# Design review: a nanobody against a YCII-related domain-containing protein

The target was a YCII-related domain-containing protein from Pseudomonadota.

Target sequence, possibly one domain of the protein: MLYAVLFTDNLQSASARGRLMPEHLAFLHAHREHIQAAGPLLETSNEQSAGGLWLVEADSADRVLQLVHDDPFWPSGLRESFRILQWRQVFVRDSNGSIA

Starting nanobody, numbered sequentially along the chain: QVQLVESGGGLVQAGDSLRLSCAASGRTFSLLYMGWFRQAPGKERERVASIYSRSGRIDYADSVKGRFTISRDNAKRTLYLQMNTLKPEDTAVYYCAAYDRSHKNYWGQGTQVTVSS

This is the structural model for those sequences.
């Protein structure tokens, strides 16, 4: 199943992000069989931080929760909150025009 | 909407055991997750053990596998952490944590565990 995780970050977390980035990237890489994509979200008007987004392939939402909790960004308090949402893709562009 | 209160911390010697308790109150029927985190002096807070409501899955940090056991008494609305064969490296403030269906995250105030050699 495919999940989207929407993160909201604490505004006072800028220094923690720099300090934890190497461990965070190592965590993402170690779980690349599940974490299909990850990255920060930015406001389009001023490029201010607007949290983060993950796309996760997992067999349950509990597995996604485990991944969130194991990311150094979570126990450090860098993330204020998160939402785990199942993403049912209606349209996916590919070379054959197939719908996934 | 959920309050978490830890207890059972203290000063012990290496090799000893302790059991931590986390009493949950409020709208606890909506919880999807309960678990334990710890923060040693000068370190980031880290996950110790987790219970997930839907699957019943239990996970441990590698550093505590085989020594710590997480459990839950739903009738008493209490989460436990049985800590056996304690080491000085286990010295930390231990926090109870929860997550609910409304995407709210809850933390307790923490209980100190100090393990002397």
């Amino acid at each position: 199943m495919l999940y989207a995780v929407l993160f909201t970050d604490n505004l006072q977390s800028a220094s923690a992000r720099g300090r934890l980035m190497p461990e965070h990237l190592a965590f993402l890489h170690a779980h690349r069989e599940h974490i299909q994509a990850a990255g920060p979200l930015l406001e389009t008007s001023n490029e201010q931080s607007a949290g983060g987004l993950w796309l996760v392939e997992a067999d349950s939402a509990d597995r996604v929760l485990q991944l969130v909790h194991d990311d150094p960004f979570w126990p450090s308090g860098l993330r204020e909150s998160f939402r785990i949402l199942q993403w049912r893709q209606v349209f996916v562009r590919d070379s054959n025009g197939s719908i996934a | 909407q959920v309050q978490l209160v830890e207890s059972g911390g203290g000063l012990v010697q290496a090799g000893d055991s302790l059991r931590l308790s986390c009493a949950a109150s409020g709208r606890t029927f909506s919880l999807l997750y309960m678990g334990w985190f710890r923060q040693a002096p000068g370190k980031e807070r880290e996950r110790v053990a987790s219970i997930y409501s839907r699957s019943g899955r239990i996970d441990y940090a590698d550093s505590v596998k085989g020594r710590f056991t997480i459990s839950r008494d739903n009738a008493k609305r209490t989460l436990y952490l049985q800590m056996n064969t304690l080491k000085p490296e286990d010295t930390a403030v231990y926090y109870c944590a929860a997550y609910d269906r409304s995407h709210k995250n809850y933390w307790g105030q923490g209980t100190q565990v100090t393990v002397s050699s």

Every structure and binding outcome here was computed, and none was measured.

## The CDRs facing target D62, H69 and F82

Round 1 changed Y to F at position 33 in CDR1 and Y to F at position 99 in CDR3. Owing to these edits, the predicted complex weakened. Binder Y33 had rested against target H69, and binder Y99 against target L65 and F82. The variant could not be placed with confidence. Both rings survived, so at least one hydroxyl may have mattered, although neither had shown a hydrogen bond to the target.

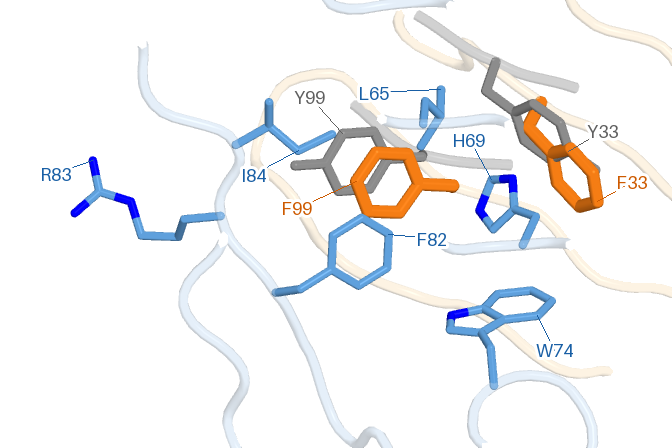
Y to F at positions 33 and 99, with old side chains gray, new ones orange and target residues, including L65, H69 and F82, blue. Here and below, any dashes link polar atoms that lie close in one sampled model; the discussion ignores those that don't recur across predictions.

Round 2 combined S to M at position 55 in CDR2 with N to R at position 105 in CDR3. For this binder, predicted association was disfavored relative to the incumbent, still the starting design. Binder S55 had hydrogen-bonded to target D62 through both backbone and side chain, while binder N105 lay against target W74 and F82. Methionine lacks serine's hydroxyl and arginine adds length and charge, but no reliable pose emerged to implicate either.

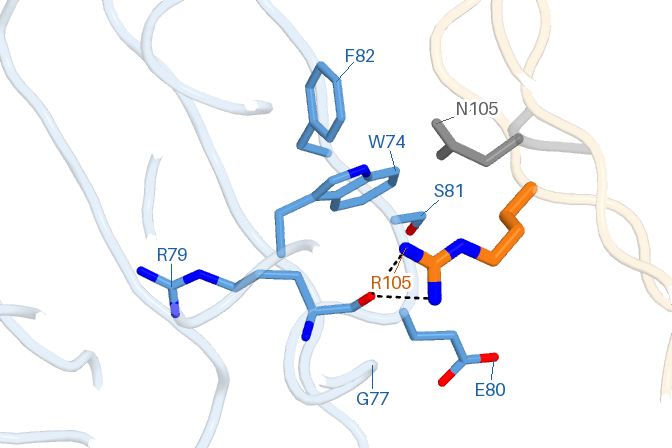
N to R at position 105, near target W74, E80 and F82.

In round 3, once N to P at position 105 was in the sequence, computed affinity was lower. The model no longer settled on a binding mode, leaving the old contacts with target W74 and F82 unconfirmed. Proline removes a backbone hydrogen-bond donor as well as the side-chain amide, and may have constrained the end of CDR3.

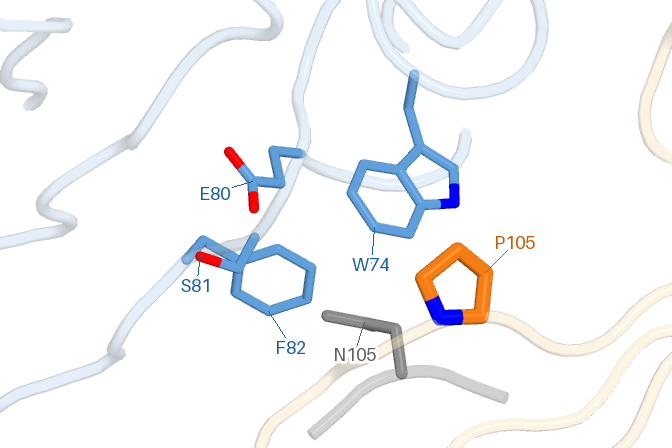
N to P at position 105, beside target W74, S81 and F82.

With Y to I at position 52 in CDR2 and N to P at position 105, the round 4 binder was expected to bind less tightly. Binder Y52 had covered target helix residues D62, L65 and Q66, a surface that a shorter, branched side chain might span poorly. The new pose was uncertain, however, and proline had already been unfavorable alone, so isoleucine's effect remained unknown.

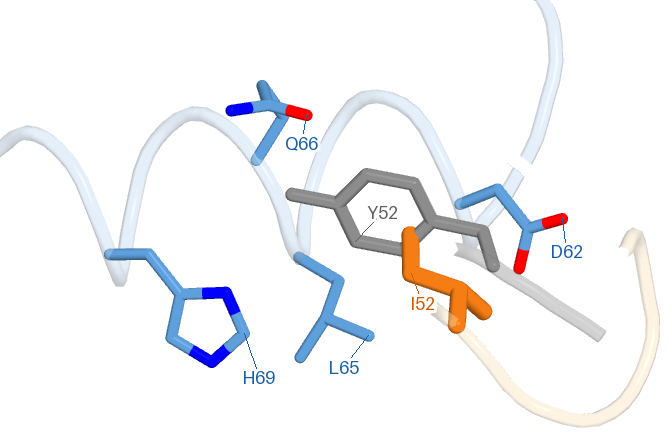
Y to I at position 52, with target D62, L65, Q66 and H69.

## CDR1 and the end of CDR3

If Y to H at position 33 was made, as in round 5, the binder was predicted to bind worse. Tyrosine had leaned on target H69, whereas the histidine variant had no dependable placement. A smaller, more polar ring may have covered that patch of helix less well.

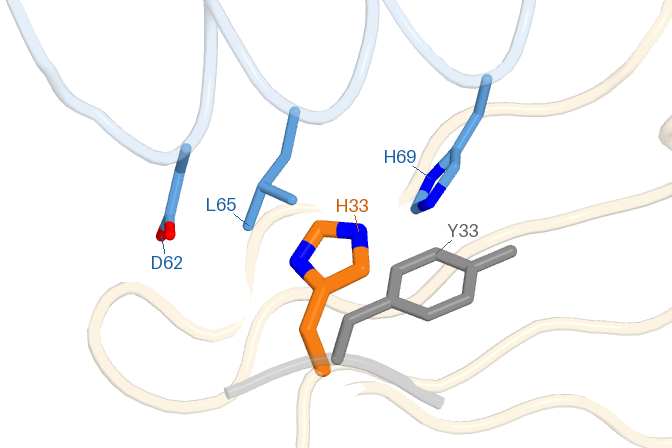
Y to H at position 33, overlaid on the earlier pose near target D62, L65 and H69.

Round 6 introduced N to D at position 105, and the modelled complex weakened as a result. Aspartate nearly matches asparagine in shape, but would put a negative charge where a neutral amide had met target W74 and F82, near the acidic target E80. That mismatch was plausible, though the new contacts could not be established.

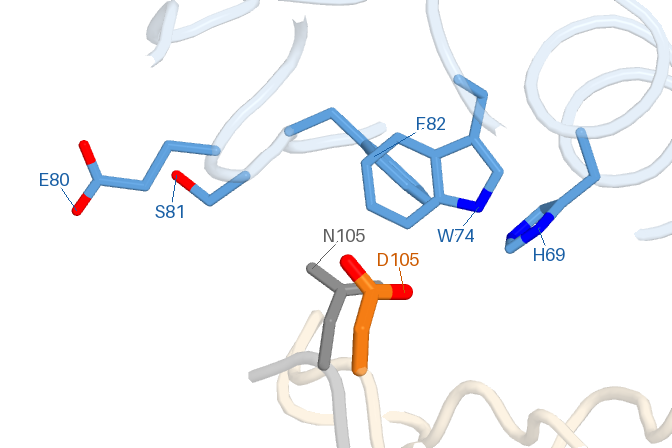
N to D at position 105, among target W74, E80 and F82.

For the round 7 binder, carrying L to A at position 32 in CDR1, computed association was less favorable than the incumbent's. Binder L32 had made no consistent target contact and the variant's position was unresolved, so contacts did not explain the result. Leucine may have supported the loop beside binder Y33.

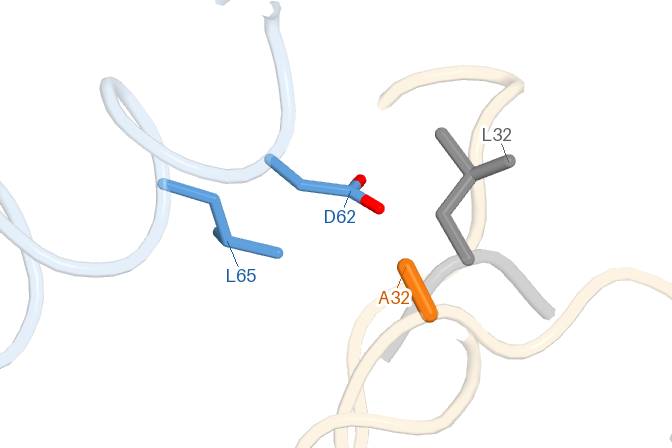
L to A at position 32, with target D62 and L65.

Round 8 paired Y to R at position 33 with N to R at position 105. Once both were present, predicted affinity was lower. Neutral side chains had met target H69, W74 and F82, and the two long, charged replacements yielded no convincing arrangement. Burying their charges may have been costly, but neither edit was isolated.

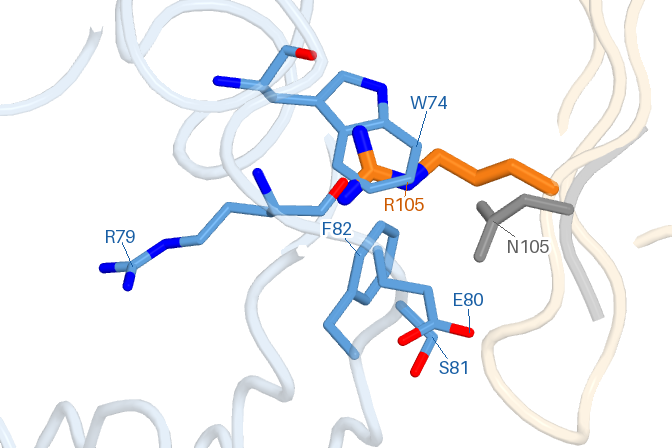
N to R at position 105, superposed on the earlier pose beside target W74, E80 and F82.

With Y to F at position 33 and N to I at position 105, the round 9 binder was expected to hold the target less tightly. Both edits removed polar groups, from the side chain on target H69 and the one on target W74 and F82. Added hydrophobic character might seem suited to those rings, yet it produced no trustworthy pose, and either edit could have been responsible.

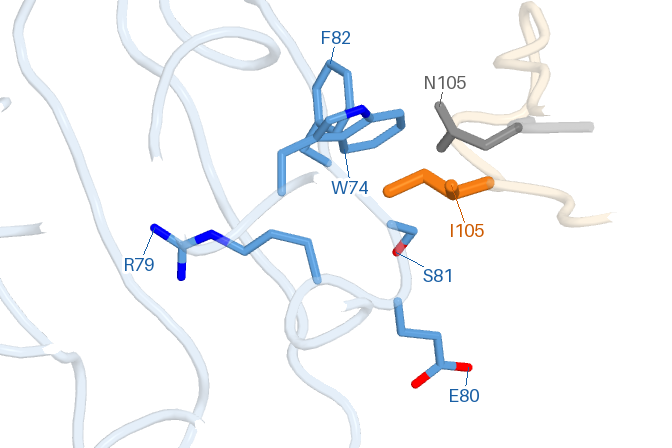
N to I at position 105, near target W74, S81 and F82.

## CDR3 along the target strand

Round 10 made N to L at position 105 alone, and the binder was predicted to bind worse. Leucine branches at the same carbon as asparagine but lacks its hydrogen-bonding amide. Whether it still reached target W74 and F82 was unclear. Taken with the aspartate result, this suggested that the site preferred neutral polarity and that similar shape was insufficient.

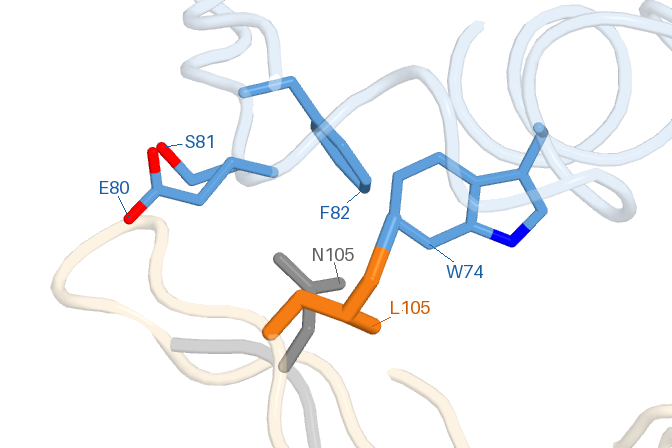
N to L at position 105, with target W74, E80 and F82.

Round 11 joined H to Y at position 103 with N to L at position 105. Owing to this CDR3 pair, the computed complex weakened. Binder H103 had touched target R83, but the variant's contacts were too uncertain to assign. The larger ring did not make up for leucine, and its own effect was unknown.

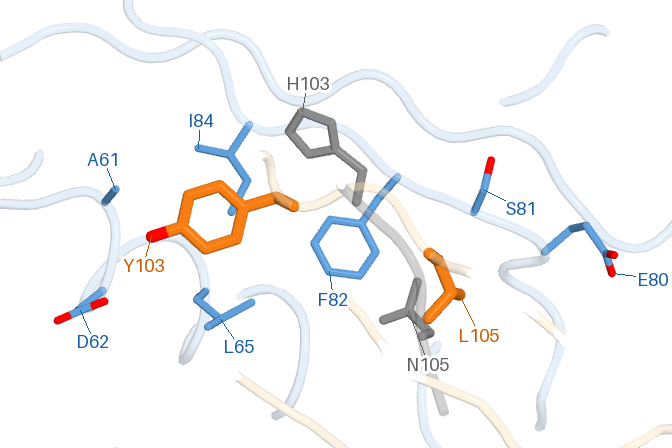
H to Y at position 103 and N to L at position 105, with target L65, F82 and I84.

## CDR2 and the target helix around L65

For the binder carrying Y to R at position 52 in round 12, modelled association was disfavored relative to the incumbent. Tyrosine had lain across target D62, L65 and Q66. Arginine could in principle pair with the aspartate, but no secure pose supported that. Losing a broad ring over target L65 was a possible cost.

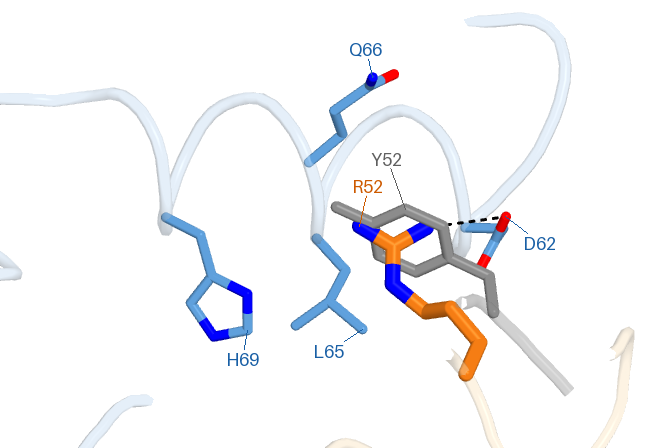
Y to R at position 52, beside target D62, L65 and Q66.

In round 13, once L to A at position 32 and S to F at position 55 were in place, expected affinity was lower. Binder L32 had lacked a lasting target partner, while the hydroxyl of binder S55 had bonded to target D62, which a phenyl ring cannot do. The variant's placement was doubtful, and because alanine had been unfavorable alone, phenylalanine could not be singled out.

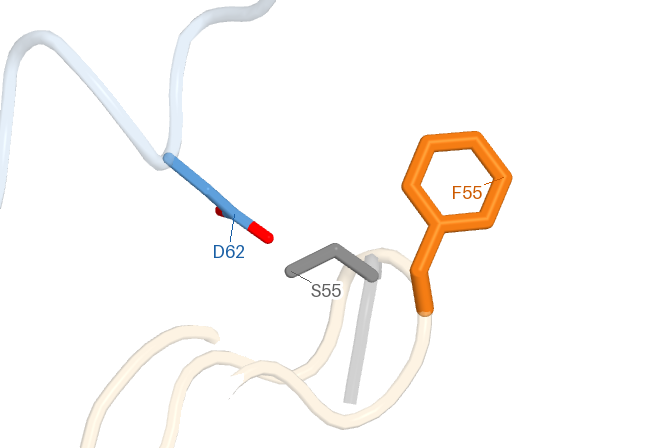
S to F at position 55, overlaid on the earlier pose next to target D62.

## CDR2 and CDR3 across helix and strand

With N to A at position 105, the round 14 binder was expected to bind less tightly. A methyl group offers less surface to target W74 and F82 than asparagine did, and no polar atoms. No clear binding mode remained, again suggesting a role for the amide.

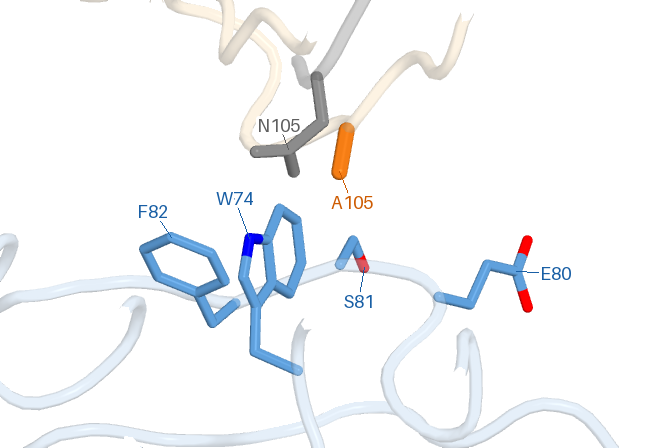
N to A at position 105, near target W74, S81 and F82.

Round 15 made Y to F at position 52 and S to N at position 102 in CDR3. With both made, the binder was predicted to bind better, and it became the incumbent. Binder Y52 had contacted target D62, L65 and Q66, whereas F52 sat against target L65 and H69. Position 102 had no persistent target contact before or after. The less polar ring may have suited the helix, but neither edit was tested alone.

The framework contacts also rearranged. Binder R45 exchanged its hydrogen bond to the target P75 backbone for a salt bridge with target E80. Binder R47 gained packing and a backbone-to-backbone hydrogen bond with target P75, while binder F37 lost touch with target H69 and P75.

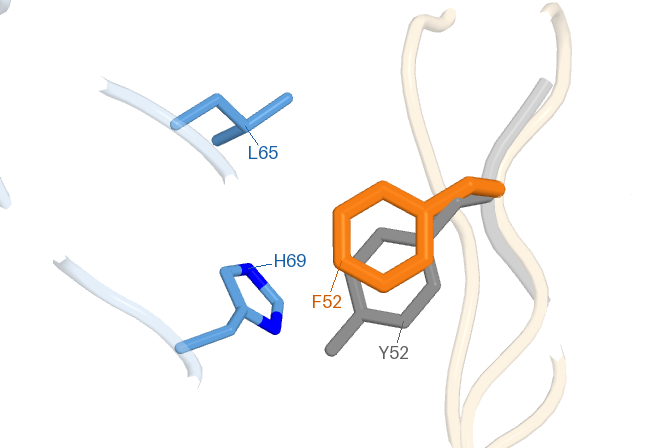
Y to F at position 52 near target L65 and H69, with the old binder laid onto the new pose.

Round 16 added Y to V at position 33 and N to Q at position 105 to the new incumbent. Owing to these edits, the predicted complex weakened greatly. In the incumbent, binder Y33 met target H69 and W74, while binder N105 touched target S81 and hydrogen-bonded to the target F82 backbone. The variant could not be positioned reliably. Valine may have been too short, or glutamine's extra carbon may have displaced the amide.

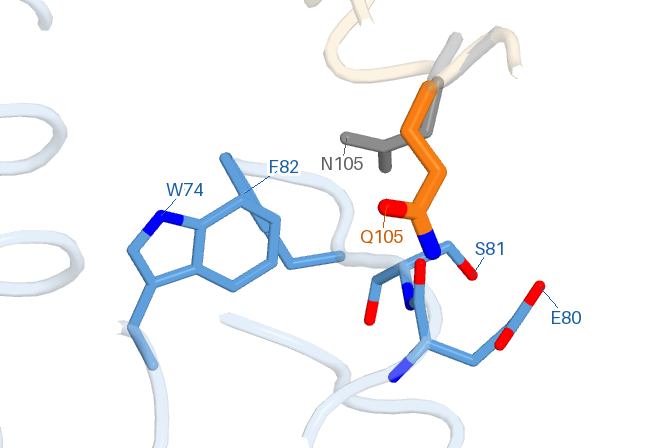
N to Q at position 105, superposed on the earlier pose with target W74, S81 and F82.

## The surface around target L65, H69 and F82

For the round 17 binder, carrying L to I at position 32 and Y to A at position 99, predicted association was strongly disfavored relative to the incumbent. Binder L32 had by then come against target L65. Binder Y99 had contacted target L65, F82 and I84 and hydrogen-bonded to the I84 backbone. Alanine offers neither that reach nor that bond, although isoleucine may also have contributed. The resulting pose was indeterminate.

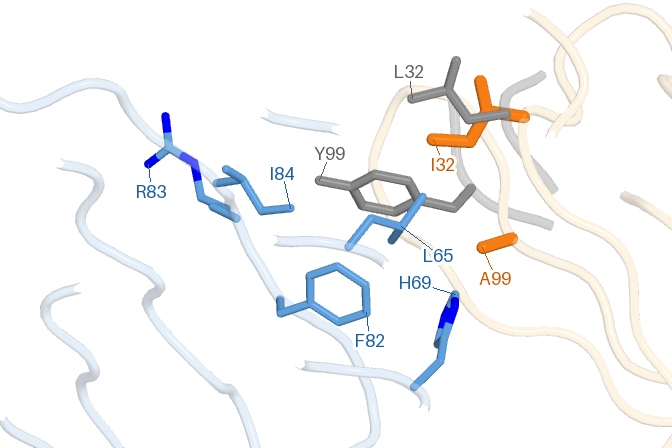
L to I at position 32 and Y to A at position 99, with target L65, F82 and I84.

In round 18, once Y to E at position 99 was in the sequence, computed affinity was much higher, and the edit was carried forward. Binder E99 kept contact with target F82, gave up tyrosine's contacts with target L65 and I84, and hydrogen-bonded to target H69. Glutamate probably suited this spot because its methylenes can lie against a ring while its carboxylate accepts a bond from histidine.

The pose shifted too, so the gain may not have been purely local. Binder F37 returned to target P75, binder E44 returned to target L20, and binder R45 recovered its bond to the target P75 backbone. The salt bridge from binder R45 to target E80 disappeared, as did binder R47's contacts with target P75.

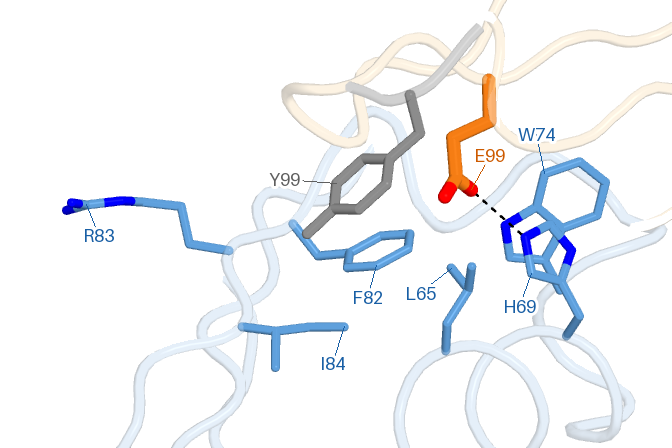
Y to E at position 99, among target L65, H69, F82 and I84.

With Y to W at position 33 and R to S at position 57 in CDR2, the round 19 binder was expected to bind far less tightly than the incumbent. Binder Y33 had nestled against target H69 and W74. Binder R57, despite lying near the like-charged target R63, had packed against and hydrogen-bonded to target Q66 and formed a salt bridge with target D70. No credible pose emerged. Tryptophan's bulk, the loss of arginine's interactions, or both could have been responsible.

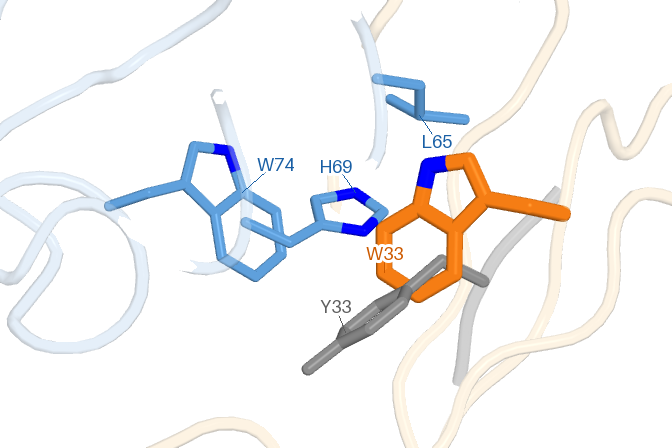
Y to W at position 33, beside target L65, H69 and W74.

## The whole interface

The best design came from round 18 and carried Y to F at position 52, Y to E at position 99 and S to N at position 102. It was predicted to bind far better than the start, with moderate confidence in its modelled interface.

Final sequence: QVQLVESGGGLVQAGDSLRLSCAASGRTFSLLYMGWFRQAPGKERERVASIFSRSGRIDYADSVKGRFTISRDNAKRTLYLQMNTLKPEDTAVYYCAAEDRNHKNYWGQGTQVTVSS

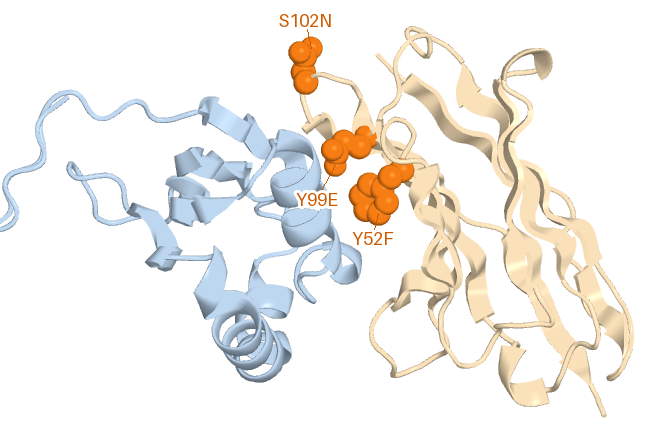
The final complex, with the target pale blue, the binder pale orange and side chains that differ from the start as orange spheres.

The predictions favored aromatic packing along the target's helical surface, with well-placed polar partners alongside. Binder F52 covered target L65, Q66 and H69, and binder Y33 met target H69 and W74. Framework F37 and W107 lay against target W74 and P75. Glutamate at binder position 99, linking target H69 and F82, gave the only gain traceable to a single edit. Salt bridges joined binder E44, R57 and K104 to target R19, D70 and E80, respectively.

Along the target strand, the favored design made backbone hydrogen bonds from binder H103 to target F82 and from binder N105 to target E80. Asparagine remained the preferred side chain at position 105, where it also bonded to the target R79 backbone.

The predictions argued against proline, aspartate, leucine or alanine at binder position 105, histidine at 33, arginine at 52 and alanine at 32, each unfavorable alone in the starting design. Support for keeping binder S55, R57 and H103 was less direct, since they changed only alongside other edits. Overall, the models preferred rings at 33 and 52, a carboxylate at 99 and a short, neutral amide at 105.